The binder covered a largely hydrophobic surface of a LysR family transcriptional regulator from Streptomyces, running across several strands and onto a short helix and nearby loops. The binder itself was a 65-residue minibinder, with two helices joined by a loop. Every structure and effect described here was predicted, and none was measured.

Target sequence: MRDGRADVSVVRLPVDQEGLEVRPLFQEPRVVMVPAEHRLAGRSSVTVTDLAGEHLLQDPDAVPEWRDVAVELRGRRRPDVPVVHQVEEKRELVAAKAGVCVLPLSTATVYTRPDVVALPVEGIGPNEVALAWTASRRSPSSTASRRPRQRL

Starting design: SDEEILEFVRAFYEEMSEHVERLARYIEENGSPNRPFIERQIEELKKIRSAFREVYEELKEEFSQ

Predicted starting complex, target first:
């Protein structure tokens, strides 16, 4: 049922634009979240090569530049099943030294967590973000007129 | 509706402004060991906030036509 509310959200590009109006907003660099005690934690930035020996807590295809250099993927066929976690679960796993994760700068709010830090990563592409809404047609979902859920 | 889209963008801009202020207060009050990174993060968030403001004004003009 149409409820008169626009389904509008902030999305990462690329998206399937069928039925959507899409307005590019910004690009931002991506960063890596590491444990505060990590050997790299004191640096102002790292390269993707610096991360080759680390375990990435997300789908390797989300960071193809790392995937191409990752030590753990060299001796075995990459599994097709990604590790899918909410950002807060990723932070907990990083704090527990289970691995590292790459996040957009805007979602790497580690300042309230002394056991993790975030570092700029050179050699990976930016996070591209757009505003998107249904073109003249309402989604059946009833939640979009407020703030969308903000995972990033 | 056009107004709902504009309200969403405005609300997000306000939320970003609160986030920037919270980060700035945090480093002022705590002397964070990651101060250079957090200052860079604040600068980038301010650019993002400005992008929301610019899009708001563009859409407001477009929707009024």
């Amino acid at each position: 049922m149409r409820d008169g509310r626009a389904d509008v959200s902030v999305v990462r590009l690329p998206v399937d634009q069928e039925g959507l109006e899409v307005r590019p907003l910004f690009q931002e660099p991506r960063v890596v979240m590491v444990p505060a005690e990590h050997r790299l934690a004191g640096r102002s930035s790292v390269t993707v090569t610096d991360l080759a020996g680390e375990h990435l807590l997300q789908d390797p295809d989300a960071v193809p530049e790392w995937r191409d250099v990752a030590v753990e993927l060299r001796g075995r066929r990459r599994p097709d099943v990604p590790v899918v976690h909410q950002v807060e679960e990723k932070r907990e796993l990083v704090a527990a030294k289970a691995g590292v994760c790459v996040l957009p700068l805007s979602t790497a709010t580690v300042y309230t967590r002394p056991d993790v830090v975030a570092l700029p990563v050179e050699g990976i592409g930016p996070n591209e973000v757009a505003l998107a809404w249904t073109a003249s047609r309402r989604s059946p979902s009833s939640t979009a007129s407020r703030r969308p859920r903000q995972r990033l | 509706s056009d107004e709902e889209i504009l309200e969403f963008v405005r609300a997000f801009y306000e939320e970003m402004s609160e986030h920037v202020e919270r980060l700035a207060r945090y480093i002022e009050e705590n002397g964070s060991p990651n101060r250079p990174f957090i200052e860079r993060q604040i600068e980038e968030l301010k650019k993002i906030r400005s992008a929301f403001r610019e899009v708001y004004e563009e859409l407001k003009e477009e929707f009024s036509q």

Each design below introduced substitutions into the best design so far and was compared with it.

## Design 1: F8E/V9M/N34Y

With F8E/V9M/N34Y, predicted binding got much worse. On the binder's first helix, F8 had rested against target V8, S9, V10 and L131, and V9 against L131; loop residue N34 had no lasting contact. The variant could not be placed reliably on the target. A charge in that hydrophobic patch is a plausible cause, though the substitutions were not separated.

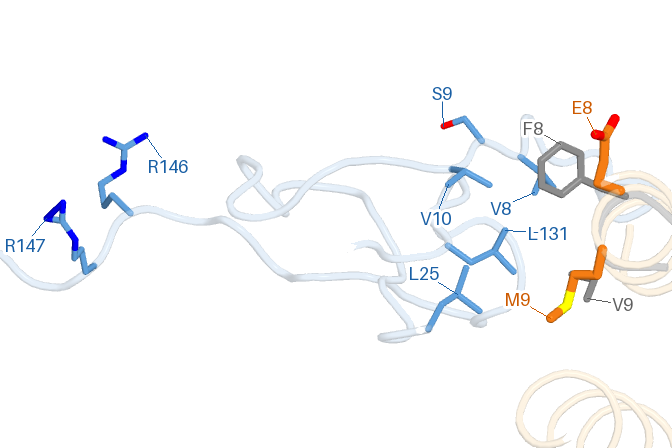
F8E and V9M near target V8, V10 and L131, with old side chains gray, new ones orange and target residues blue. Here and below, any dashes link polar atoms that lie close in one sampled model; some don't hold up in repeat predictions, and the text doesn't count them.

## Design 2: Q41R/E58A/E62D

After Q41R/E58A/E62D, the binder showed a large loss in predicted affinity, and its position became uncertain. On the second helix, Q41 had hydrogen-bonded to the backbone of target L105 and A108, while E58 and E62 formed salt bridges with target R23. Lengthening the glutamine, removing one acid or shortening the other could each have contributed.

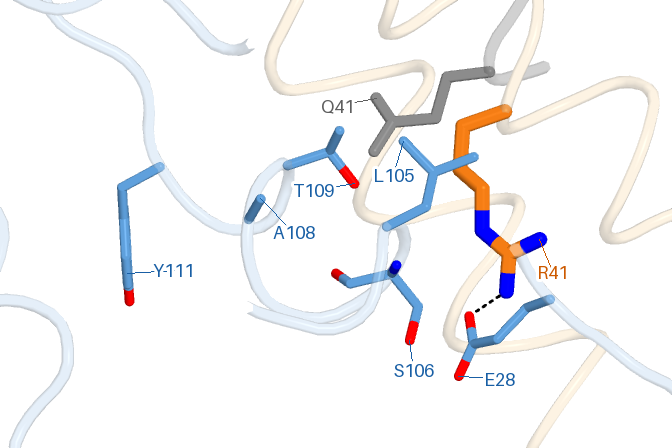
Q41R beside target L105, S106 and A108.

## Design 3: I48V

Given I48V, the binder was expected to bind far worse. Valine still touched target F26 from the second helix, and binder A51 joined it, but binder L23 and Y26 lost their hold on target Y111. Removing one carbon may have altered how the binder sat, although the local contacts do not explain so large a loss.

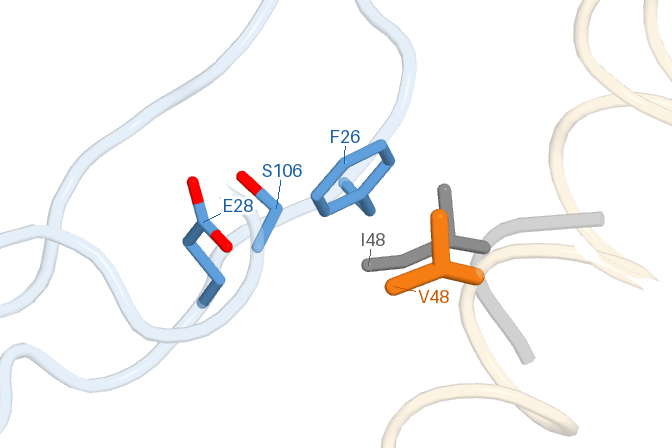
I48V with target F26, E28 and S106.

## Design 4: L23H/A51V/F52L

L23H/A51V/F52L was probably a worse binder, according to the prediction. H23, on the first helix, traded packing against target Y111 for hydrogen bonds to target T109, and V51 met target L25. However, F52 had spanned target V10, L25 and F26, whereas leucine reached only L25, and binder V9 left target L131. The lost packing may have outweighed the new hydrogen bonds.

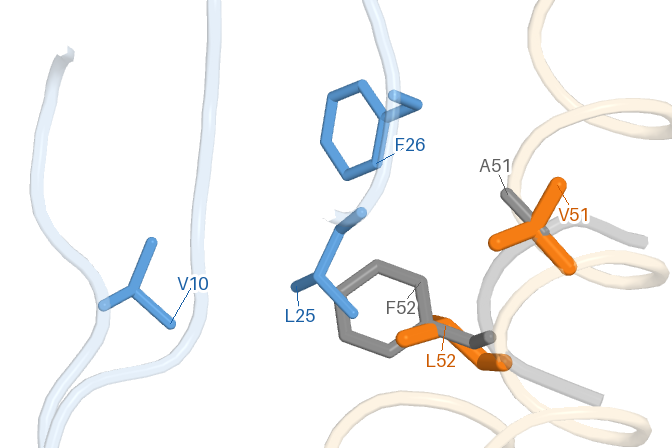
F52L and A51V facing target V10, L25 and F26.

## Design 5: L59Q

The model suggested that L59Q left affinity far lower than before. L59, late in the second helix, had lain against target W133, and with glutamine no dependable binding arrangement emerged. A polar amide is probably a poor replacement for a hydrocarbon against that indole ring.

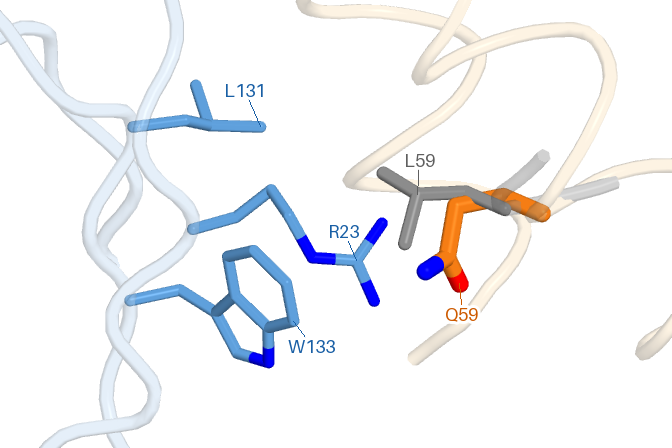
L59Q, laid onto the earlier design's pose, near target R23, L131 and W133.

## Design 6: R40E

R40E was flagged for a predicted loss of affinity. R40, early in the second helix, had hydrogen-bonded to the backbone of target S44; glutamate, unable to donate such a bond, found no stable partner. The binder shifted and A51 reached target F26, but binder Y26 left target Y111 and binder Q41 lost its bond to target A108.

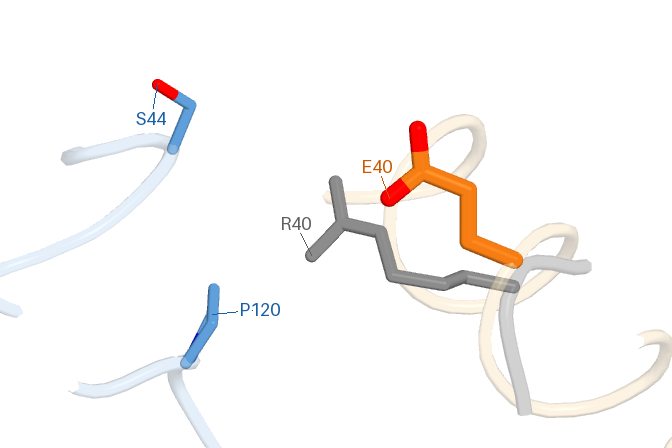
R40E with target S44 and P120.

## Design 7: I38F

With I38F, modelled binding got worse. Isoleucine on the second helix had leaned against target Y111, but phenylalanine kept no consistent contact, and a new one between binder A51 and target F26 did not compensate. The rigid ring presumably fitted this spot less well than the branched chain.

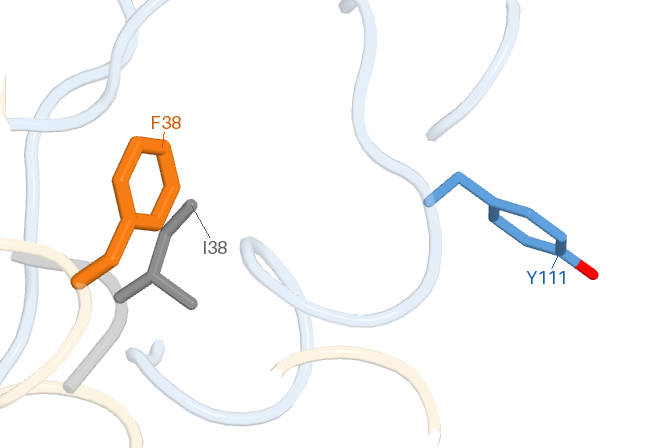
I38F near target Y111.

## Design 8: A51L

After A51L, predicted affinity fell steeply. A51, midway along the second helix, had only grazed target L25 and F26, yet the leucine variant had no trustworthy placement. The likely explanation is that there was too little room for a large side chain.

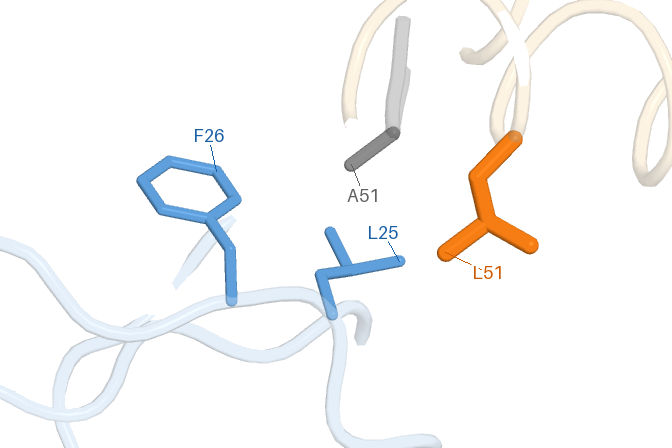
A51L opposite target L25 and F26.

## Design 9: R40W

Given R40W, the binder was expected to bind better. The hydrogen bond to target S44 gave way to a tryptophan lying against target P29, V31, L105 and P120. Covering this nonpolar patch with a broad ring was apparently worth more than the bond. R40W was carried forward.

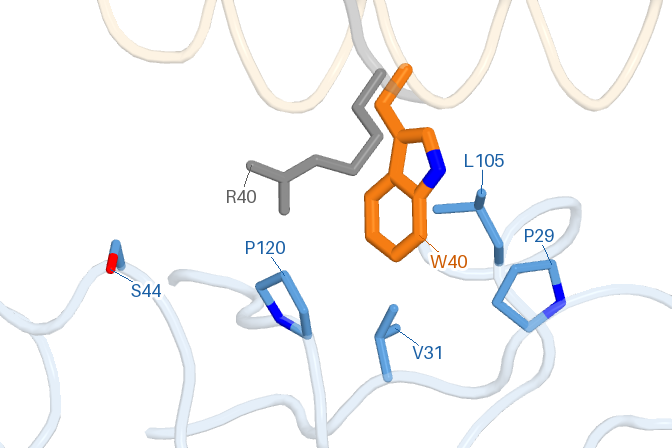
R40W among target P29, V31, S44, L105 and P120.

## Design 10: Q41W/A51W/L59Q

The prediction marked Q41W/A51W/L59Q as a much worse binder, with no convincing bound position. Q41 had bonded to the backbone of target L105 and A108, A51 had touched target F26, and L59 target W133. L59Q and added bulk at 51 had each been damaging alone, so little can be concluded about Q41W.

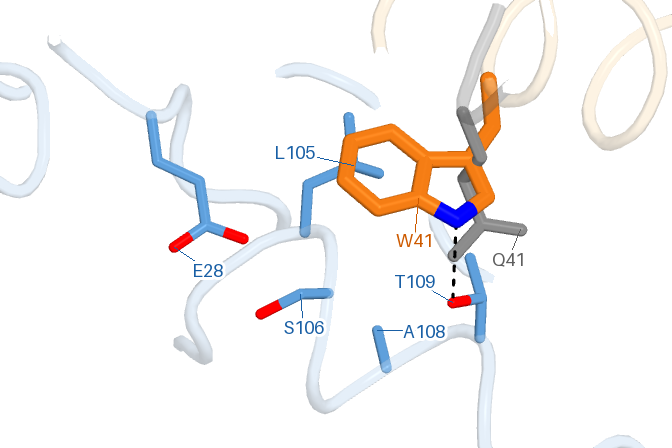
Q41W beside target L105, A108 and T109.

## Design 11: L23K

The model suggested that L23K left affinity about where it was. Leucine had packed against target Y111, which lysine only brushed. Binder E4 gained a backbone hydrogen bond to target A6, while binder I5, Y26 and F37 each gave up a contact. These changes may have roughly cancelled, and the substitution was not kept.

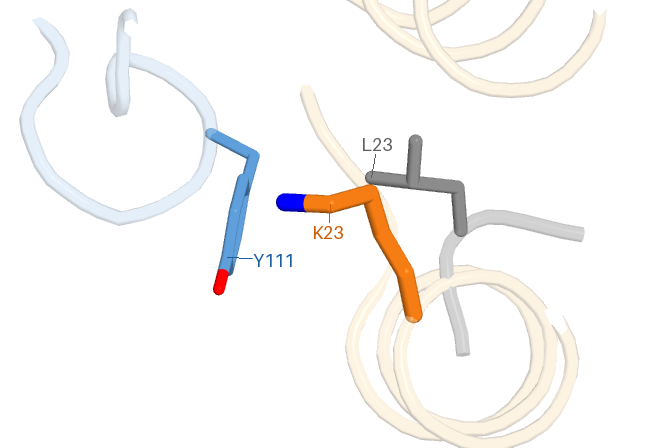
L23K near target Y111.

## Design 12: F8W/W40V/E62I

F8W/W40V/E62I signalled a large loss in predicted affinity, and the complex could not be modelled with confidence. It enlarged the binder's ring against target V8, V10 and L131, shrank the side chain covering target P29 and V31, and removed an acid paired with target R23. Any of these could have been responsible.

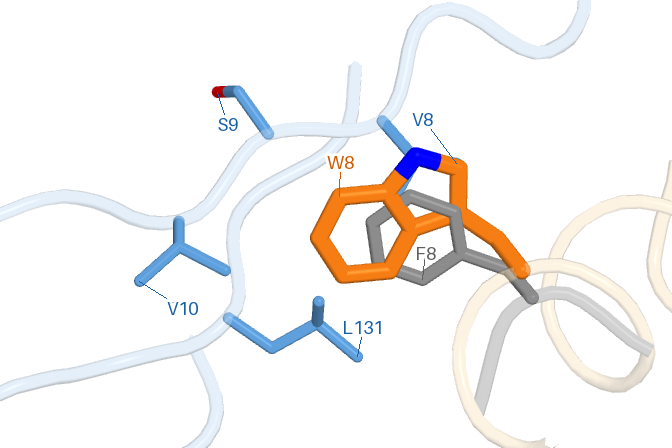
F8W against target V8, S9, V10 and L131.

## Design 13: L23A

With L23A, predicted binding stayed about the same. Alanine no longer reached target Y111. Together with L23K, this suggests that the leucine contributed little, at least once W40 was present. The best design so far was unchanged.

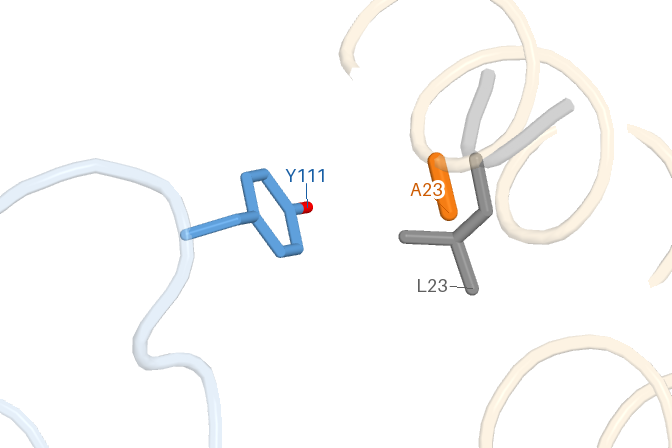
L23A with target Y111.

## Design 14: E4N/N34V/W40L

After E4N/N34V/W40L, predicted affinity was level with the best design so far. Leucine kept only target L105 from the tryptophan's patch, but V34 in the loop gained packing against target Y111. N4 skimmed target D7 and V8, and binder E44 approached the like-charged target E28. Gains at the loop may have offset losses at 40; nothing was carried forward.

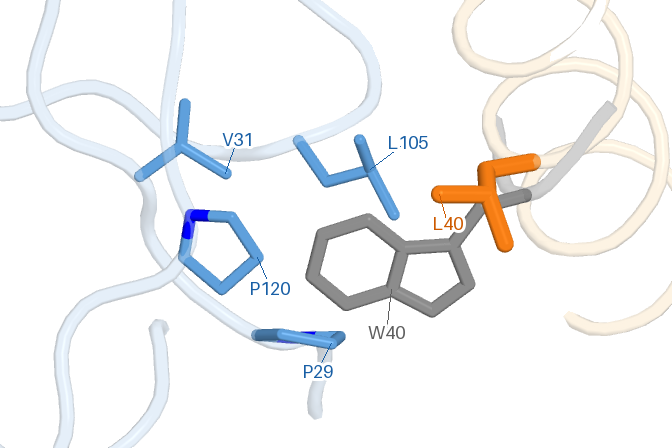
W40L among target P29, V31, L105 and P120.

## Design 15: F12Q

Given F12Q, the binder was expected to bind better. Both the old and new side chains touched target V10 from the first helix, so the contacts do not explain the gain. Perhaps a slimmer, polar residue suited the position better than a ring. F12Q joined R40W in the best design so far.

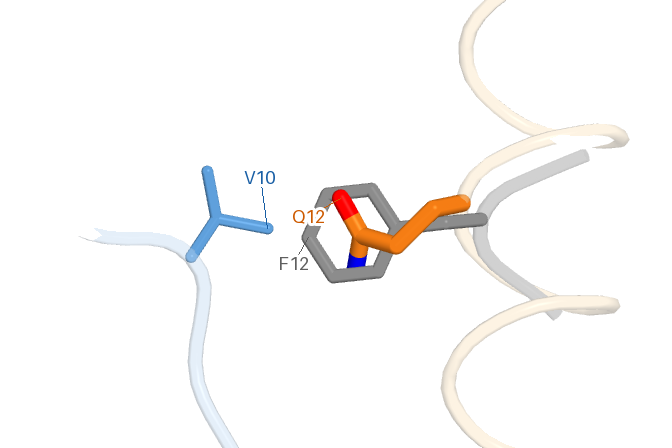
F12Q beside target V10.

## Design 16: Y26F/V55T/L59V

Y26F/V55T/L59V was predicted to be roughly neutral and was not kept. The binder's F26 still met target Y111, T55 still met target L25, and V59 moved from target W133 to R23. Compared with L59Q, this suggests that staying nonpolar at 59 mattered more than touching W133 itself.

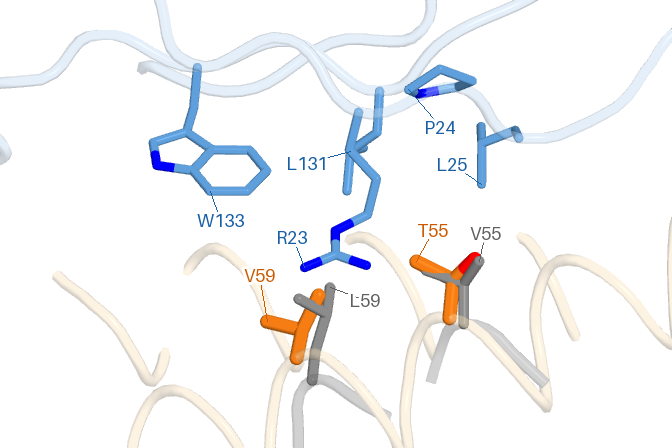
V55T and L59V near target R23, L25 and W133.

## Design 17: E4S/N34F/I48M

The model suggested that E4S/N34F/I48M left affinity higher than before. N34 had been only loosely near the target, whereas F34 settled against target A36, A41 and V117. M48 retained target F26 and E28, and S4 remained marginal. Binder H19 gained hydrogen bonds to target T109, while binder Y26 and F37 shed contacts. The new loop packing is an attractive explanation, but no substitution was tested alone. All three were carried forward.

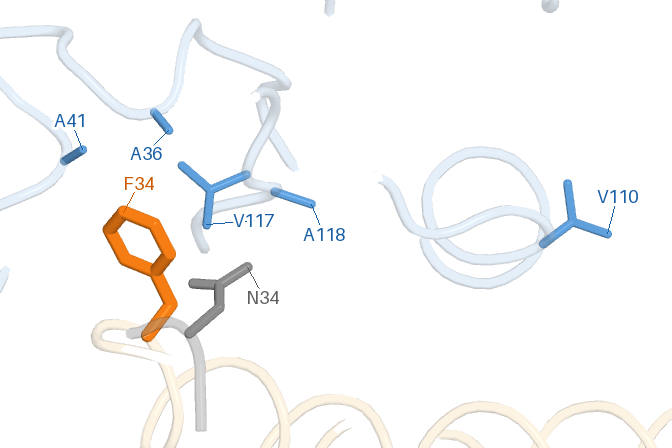
N34F with target A36, A41 and V117.

## Design 18: D2E

D2E registered no real change in predicted affinity and was not kept. Neither acid, at the start of the first helix, engaged the target. Binder H19 lost its packing against target V110, with no evident cost.

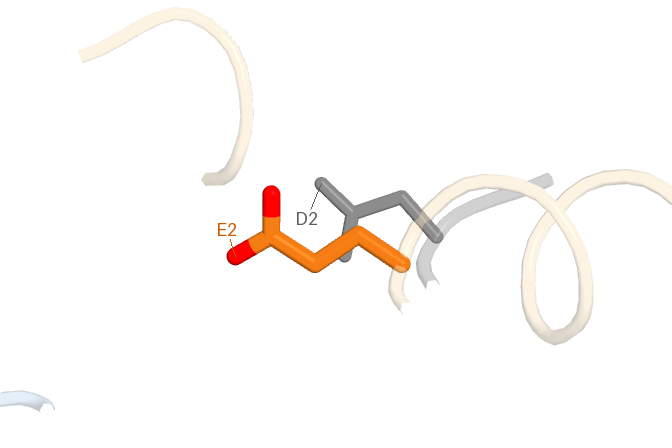
D2E, with no target residue close enough to be drawn.

## What the predictions favor

The best design overall was design 17, carrying E4S/F12Q/N34F/R40W/I48M. It was predicted to bind far better than the starting design, with a confidently modelled interface.

Final design: SDESILEFVRAQYEEMSEHVERLARYIEENGSPFRPFIEWQIEELKKMRSAFREVYEELKEEFSQ

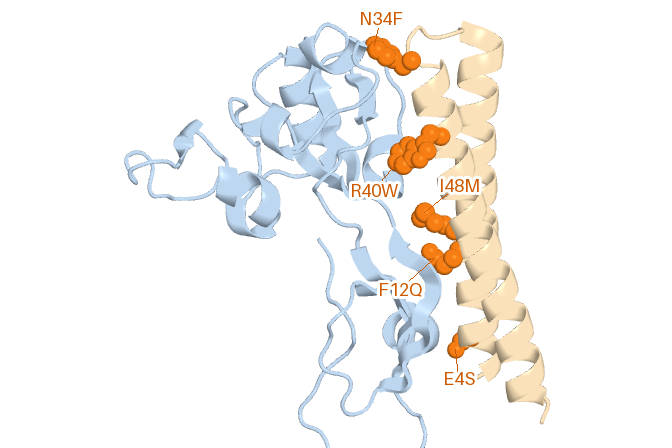
The final complex, with the target pale blue, the binder pale orange and side chains that differ from the start as orange spheres.

The predictions favored hydrophobic coverage of the target's strands: binder I5, F8 and V9 over target V8, V10, L131 and W133, binder F52 and V55 around target L25, and a nonpolar residue at 59. Beside target F26, the best design had methionine at 48 and a small alanine at 51. Near the binder's loop, they favored tryptophan at 40 against target P29, V31 and P120 and, less certainly, phenylalanine at 34 against target A36, A41 and V117.

Polar residues also had a place. Binder position 12 preferred glutamine to phenylalanine. H19, R22 and Q41 hydrogen-bonded to the target's backbone, and E58 and E62 paired with target R23, although none of these was tested singly. Positions 2 and 23 tolerated the single substitutions tried.

The predictions argued against valine at 48, bulk at 51, glutamine at 59, glutamate at 40 and phenylalanine at 38. Replacing F8, Q41, F52 or the acids facing target R23 also looked risky, though that evidence came only from combined substitutions.